User: The target is a bacterial aldolase: MTGFKGSYSGKTLANRGKGEERRFEMEQEIRFKAESRRSRMLGRWLAGKFKMSADEAEAYEMQVLHADLHRPGAEDVIDKVMHDIKARHAKITEKEVRKELEHLYAVAYEQITNENKKKKA

The starting design is a nanobody: QVQLQESGGGLVQAGDSLRLSCTTSGSSIIVLANGWFRQAPGEEREFGASIRARRNTRYADSVKGRFTISRDNAKNTVYLQMNSLKAEDTAVYYCAAKVASPRSLGEDDYYWGQGTQVTVSS

Here is the predicted structure of the unmutated complex.
């Protein structure tokens, strides 16, 4: 009953299954983070276009993120922002939004990758 | 302020089932991911299960097939259904949440609950 718990010690670190699980988790985490950050960055880009105050921009960013988190893909985000663009009579097309999303994903992915390297340093 | 509250722990017999709940409270919060971790007496806290938004789940090998993590986004609640409980499942169970920070794109905030005791007797 009073057995020592070296379960996270070097013995379990030799377990190949745990090492691969941890590596797999980090790869999936990067993609998830990039998708989420991309949606937040889109919200910030649009908040600037809409000339929102800092507080309004923060709230809008979170609304855009919220729309992204219910199912896979970017279609819910695009639907939300296109609705908002039309409601504000902004001259921003769906094609422009899709291009910006693609660009922002690449930026977000690079940022997160760089952040992970600093954590390991 | 973001707070996590676990519930559902208790004393059960080996082979029983138990369902843990963890509710994340706070104004205008976006929970990106939830996890359940556990810590047996004198041991380090270990991963049990996690679920991200869009419903991707992961499990530690020791609980795979017996435990199921799920979440109700409308209630900001994550659940851990624990079936076929064993004495070695005895631990304090902690829920965790990764919450989007409204002030910074690059920083997500992590919160832990206070823990709920699960005791499985033979």
């Amino acid at each position: 009953m009073t057995g020592f718990k070296g379960s996270y010690s070097g013995k379990t670190l030799a377990n190949r299954g745990k090492g691969e699980e941890r590596r797999f988790e980090m790869e999936q985490e990067i993609r998830f983070k990039a998708e989420s950050r991309r949606s937040r960055m889109l919200g910030r880009w649009l908040a600037g276009k809409f000339k929102m105050s800092a507080d309004e921009a923060e709230a809008y960013e979170m609304q855009v993120l919220h729309a992204d988190l219910h199912r896979p893909g970017a279609e819910d985000v695009i639907d939300k922002v296109m609705h908002d663009i039309k409601a504000r009579h902004a001259k921003i097309t769906e094609k422009e939004v899709r291009k910006e999303l693609e660009h922002l994903y690449a930026v977000a992915y690079e940022q997160i990758t760089n952040e992970n390297k600093k954590k390991k340093a | 302020q973001v707070q996590l509250q676990e519930s559902g722990g208790g004393l059960v017999q080996a082979g029983d089932s138990l369902r843990l709940s963890c509710t994340t409270s706070g104004s205008s919060i976006i929970v990106l991911a939830n996890g359940w971790f556990r810590q047996a007496p004198g041991e380090e806290r270990e991963f049990g299960a996690s679920i991200r938004a869009r419903r991707n789940t992961r499990y530690a090998d020791s609980v795979k097939g017996r435990f199921t993590i799920s979440r109700d986004n409308a209630k900001n609640t994550v659940y851990l259904q624990m079936n076929s409980l064993k004495a070695e499942d005895t631990a304090v169970y902690y829920c965790a949440a990764k919450v989007a920070s409204p002030r910074s794109l690059g920083e997500d905030d992590y919160y832990w609950g206070q823990g709920t005791q699960v005791t499985v007797s033979s």

How does it sit on the target?

Reply: All structures and outcomes here come from computation, not from experiment. Numbering is sequential along each chain, with no antibody scheme.

In CDR1, I30 lies against target M62, L65 and H66, and L32 against target F32 and L65. In CDR2, R52 and A53 also meet F32, while R54 forms salt bridges with target E35 and D68. In CDR3, P102 touches target M62, and the backbone hydrogen-bonds to target R37 and R40.

User: What does E107R do?

Reply: E107, in CDR3, has no steady partner on the target. With arginine there, predicted affinity decreases. The variant cannot be placed reliably, so contacts offer no explanation.

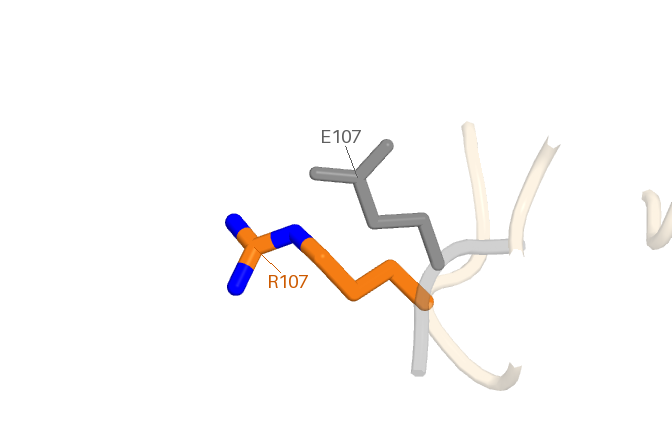
E107R is shown with the old side chain gray and the new one orange; target residues, blue in close-ups, are too distant to appear here. Throughout, dashed lines are the polar contacts of just the one model drawn; a bond that most other predictions lack is treated as absent in the text.

User: And D108P?

Reply: D108, next along the loop, only grazes target R40. The modelled interface deteriorates, and no dependable pose emerges. Proline may restrict the loop unfavorably in this sequence.

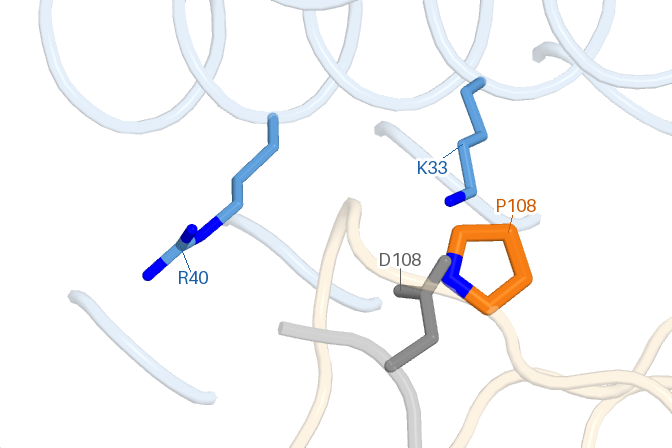
D108P is shown with target K33 and R40.

User: What about S101R?

Reply: S101, in CDR3, hydrogen-bonds to target R40 through its backbone. The change is predicted to destabilize the complex. Its geometry is uncertain, leaving the cause open.

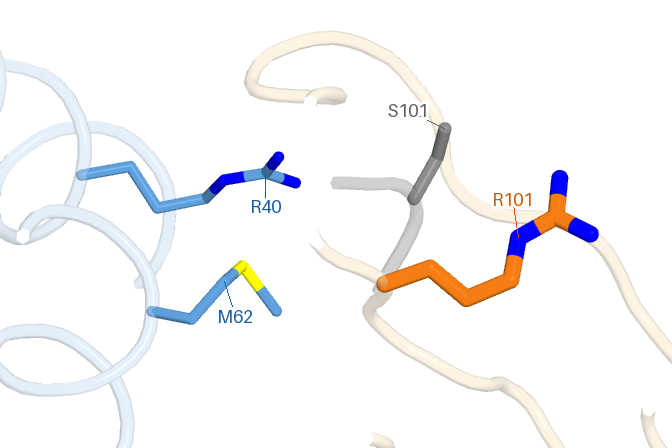
S101R is laid onto the earlier pose, beside target R40 and M62.

User: How does L32Y/S101T fare?

Reply: Binder L32 rests on target F32 and L65, and binder S101 bonds to target R40. Predicted affinity is lower, with no clear placement. Tyrosine might crowd the hydrophobic patch, but its effect cannot be separated from threonine's.

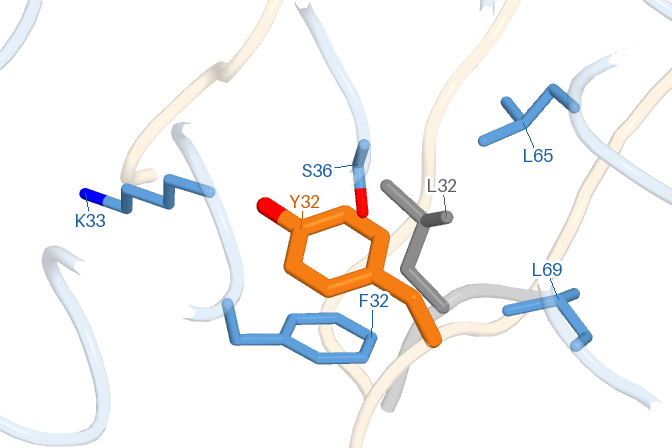
L32Y is shown among target F32, K33, S36, L65 and L69.

User: What happens with R52Y/R103G?

Reply: R52 in CDR2 contacts target F32, while R103 in CDR3 just reaches target E58. Predicted affinity increases, and this becomes the working design.

In a shifted pose, Y52 keeps the F32 contact, G103 brushes target R40 and E58, and binder D109 gains a salt bridge to target K5. An aromatic ring may suit F32 better, or glycine may relax the loop; neither change is isolated.

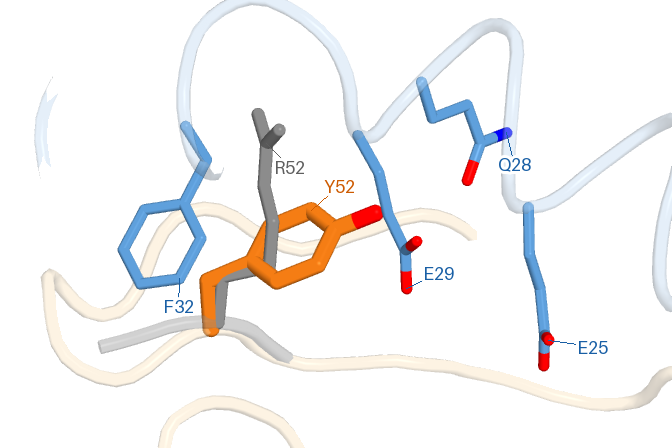
R52Y is shown near target E25, Q28, E29 and F32, with the old binder laid onto the new pose.

User: And L105P/D108G?

Reply: In CDR3, L105 lies against target R40 and R44, its backbone bonded to target R37, while D108 skims R40. The modelled interface deteriorates sharply. No reliable pose remains; losing leucine's packing or altering the loop's flexibility could be responsible.

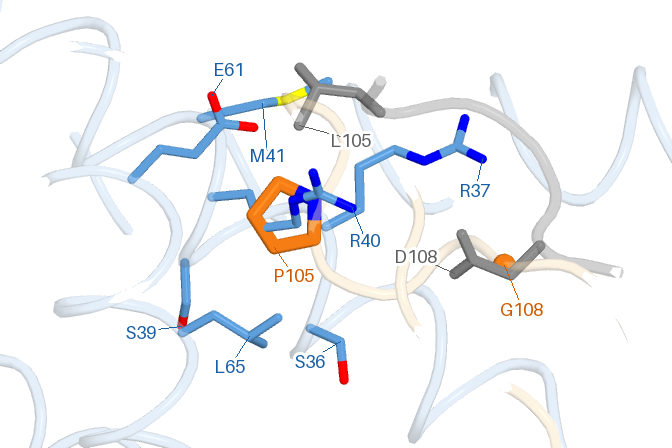
L105P/D108G is laid onto the earlier pose, near target residues including R37, R40 and M41.

User: What about I30F/E107A?

Reply: Binder I30 sits on target M62, L65 and H66. Binder E107 now forms a salt bridge with target K119, close to the like-charged target E115. Predicted affinity is far lower, and the binder's position is uncertain. The ring may be too bulky, or the lost salt bridge may matter.

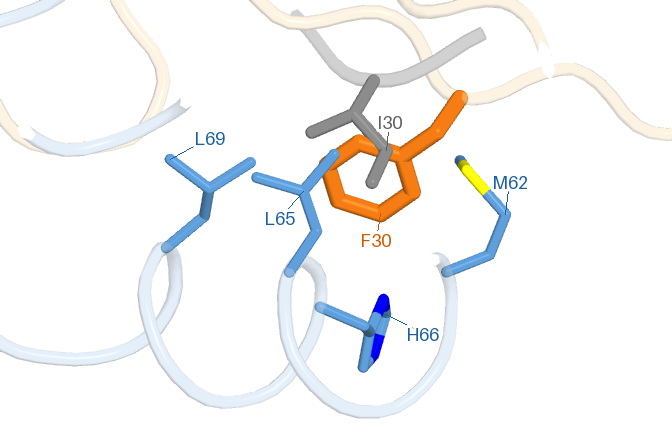
I30F is shown against target M62, L65, H66 and L69.

User: What does Y110E do?

Reply: Y110, late in CDR3, rests against target E25. The change is predicted to stabilize the complex and is carried forward.

The pose shifts, and E110 lies against target F4 and K5, hydrogen-bonding to K5's backbone. Framework F37 and F47 meet target F4 and T2 respectively, and binder R58 bonds to the backbone of target M1. Gripping the target's N-terminal segment probably outweighs losing D109's salt bridge.

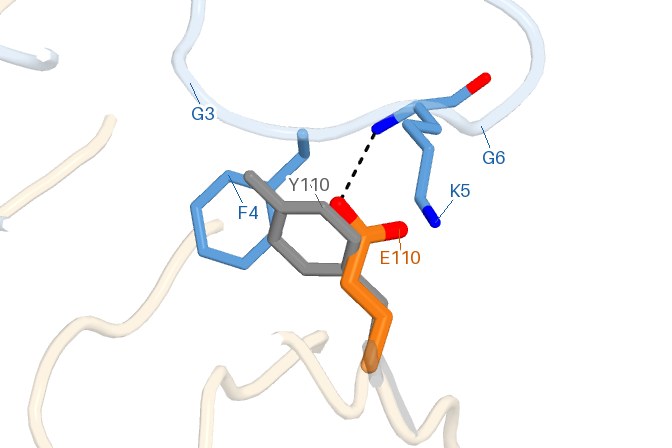
Y110E is shown with target G3, F4, K5 and G6, with the old binder laid onto the new pose.

User: How about G35L/S101W?

Reply: G35, ending CDR1, lightly touches target F4, and binder S101 retains its backbone bond to target R40. Predicted affinity decreases greatly. There is no trustworthy pose to inspect, though either larger side chain might lack room.

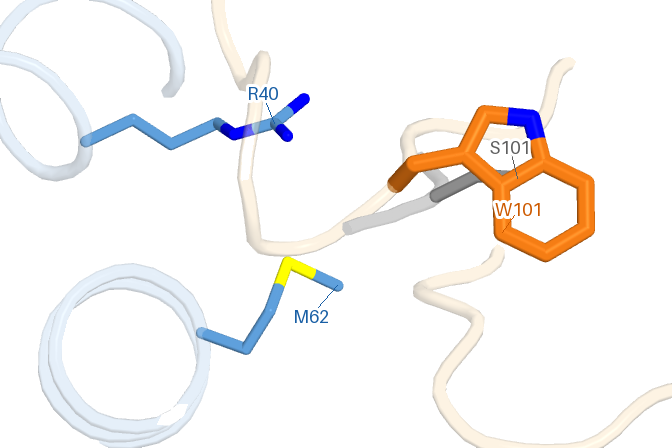
S101W is laid onto the earlier pose, beside target R40 and M62.

User: And K98E?

Reply: K98, in CDR3, contacts target G3 and F4 and bonds to G3's backbone, but lies near the positive target K33. The modelled interface improves, so the working design takes E98.

Glutamate keeps the F4 contact and forms a salt bridge with K33. Turning repulsion into attraction is the likely benefit, despite the nearby negative target E29 and lost contacts from binder D61 and W112 to target K18 and G6.

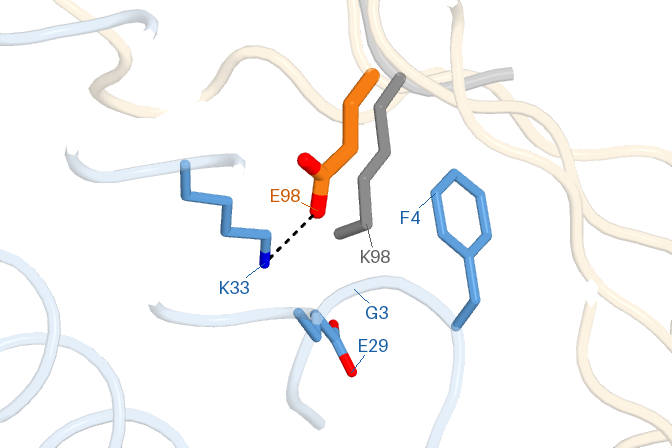
K98E is shown with target G3, F4, E29 and K33.

User: What does G106F do?

Reply: G106, in CDR3, hardly touches target R37 and R40. Predicted affinity is about the same, and the change is not kept. In a shifted pose, F106 meets target R37 and M41, but binder L105 loses target R44, so gain and loss may cancel.

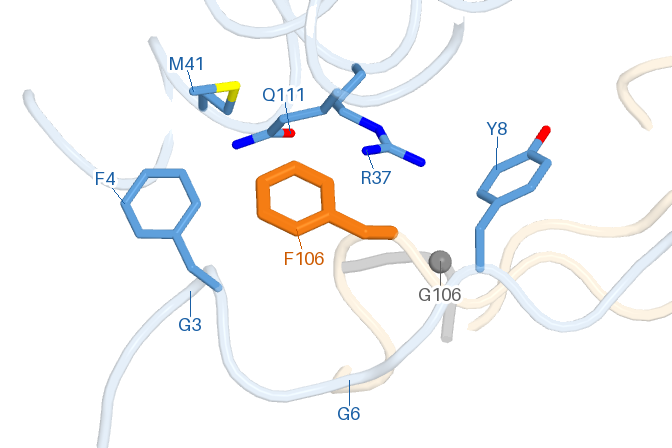
G106F is shown with target residues including F4, Y8, R37 and M41.

User: What about N34H/A53R?

Reply: N34 in CDR1 grazes target F4, and A53 in CDR2 rests on target L69. The pair is predicted to destabilize the complex. The pose moves: H34 has no steady partner, R53 still meets L69, and binder W112 gains contact with F4. These contacts do not clearly explain the decline.

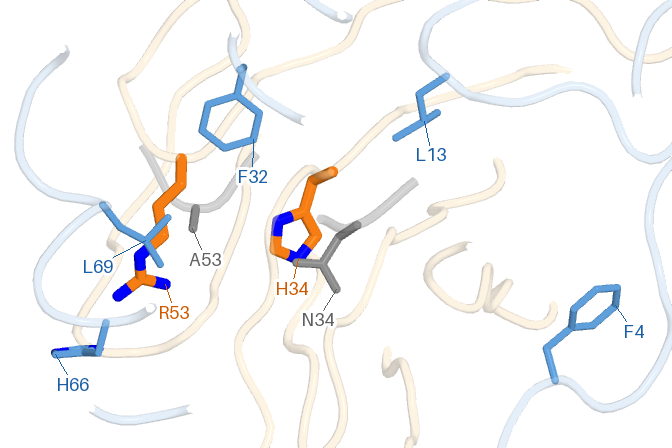
N34H/A53R is shown with target F4, L13, F32, H66 and L69.

User: And I30R?

Reply: Binder I30 now nestles against target M62, L65, H66 and L69. Predicted affinity is much lower. Arginine reaches the same residues and adds a hydrogen bond to H66, but the pose shifts. Placing a charge on this largely hydrophobic patch probably costs more than that bond returns.

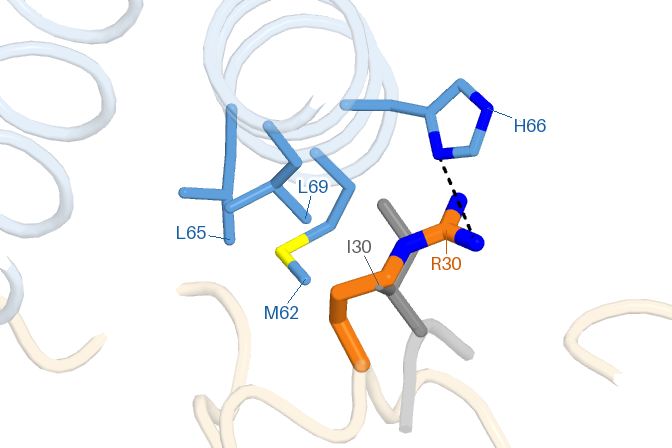
I30R is shown against target M62, L65, H66 and L69.

User: What happens with S101R/E107R?

Reply: Binder S101 has its backbone bond to target R40, and binder E107 sits near the negative target E115. Predicted affinity is higher, and both changes join the working design.

The pose shifts, with R101 keeping the backbone bond, R107 lacking steady contact, and binder R58 losing a salt bridge to target E25. Relief of repulsion with E115 may help. Each change alone lowers the starting design's predicted affinity, so the benefit seems to depend on their pairing or on the intervening changes.

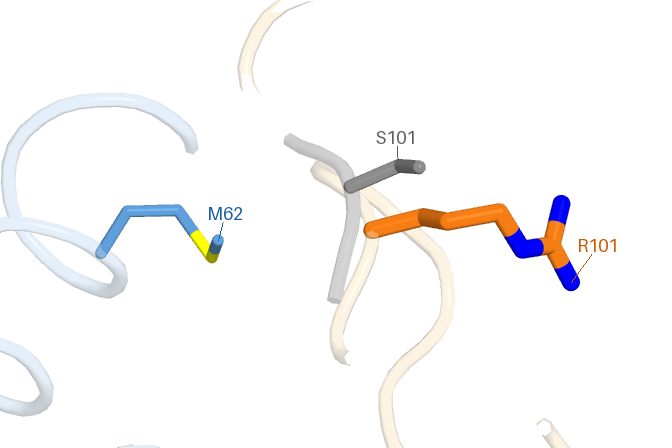
S101R is shown with target M62.

User: How does R55G/G106F/D108P fare?

Reply: R55 in CDR2 and D108 in CDR3 have no steady partners, and binder G106 just brushes target R37. Predicted affinity increases, and all three are kept.

In a shifted pose, F106 lies against target R37, R40, M41, R44 and E61. P108 grazes R37, and G55 still has no steady contact. Binder E98 and A100 pack against target F4 and M62 respectively, and binder S104 gains a backbone bond to R40. Proline may shape the loop to seat the ring, but no single change can take credit: in earlier designs, G106F alone is neutral and D108P alone unfavorable.

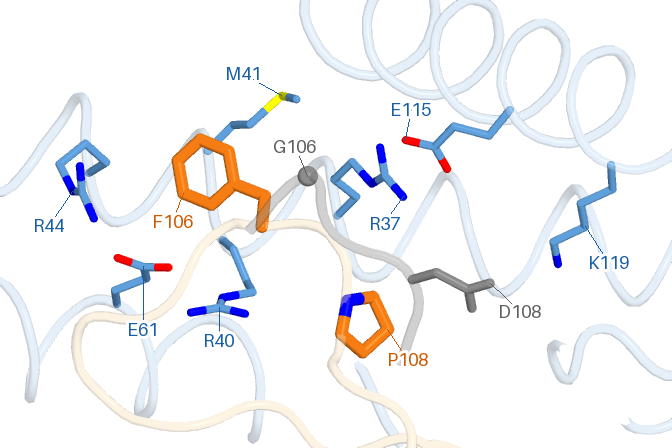
G106F/D108P is shown with target residues including R37, R40, M41, R44 and E61.

User: Which design is best overall?

Reply: The one carrying R52Y/R55G/K98E/S101R/R103G/G106F/E107R/D108P/Y110E. Its predicted affinity is far higher than the starting design's, and its interface is modelled with confidence.

Its sequence is: QVQLQESGGGLVQAGDSLRLSCTTSGSSIIVLANGWFRQAPGEEREFGASIYARGNTRYADSVKGRFTISRDNAKNTVYLQMNSLKAEDTAVYYCAAEVARPGSLFRPDEYWGQGTQVTVSS

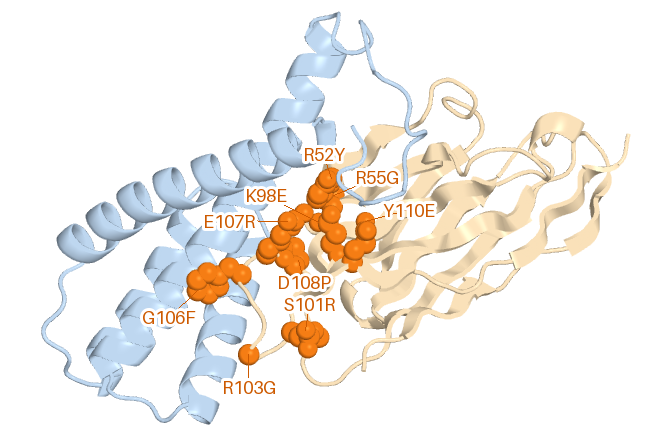
The whole complex shows the target in pale blue and the binder in pale orange, with side chains that differ from the start as orange spheres.

User: What does this target want from a binder?

Reply: On the helices, the predictions favor medium-sized aliphatic side chains at binder 30 and 32, covering target F32, M62 and L65, with binder Y52 alongside F32. Binder R54 supplies a positive partner for target E35 and D68, although no variant tests it.

Around target R37, R40 and M41, they favor a CDR3 whose backbone bonds to R40 from positions 101, 104 and 105, with an aromatic ring at 106. In the best design, binder R107 also pairs with target E115.

At the target's N-terminus, they favor glutamates at binder 98 and 110, which join framework F37 around target F4.

They disfavor arginine at binder 30. Aromatics at 30, 32 or 101, extra bulk at 34, 35 or 53, and proline at 105 also look risky, though these appear only in paired changes. A CDR3 change is best judged with its neighbors, since its predicted effect can reverse as the surrounding sequence changes.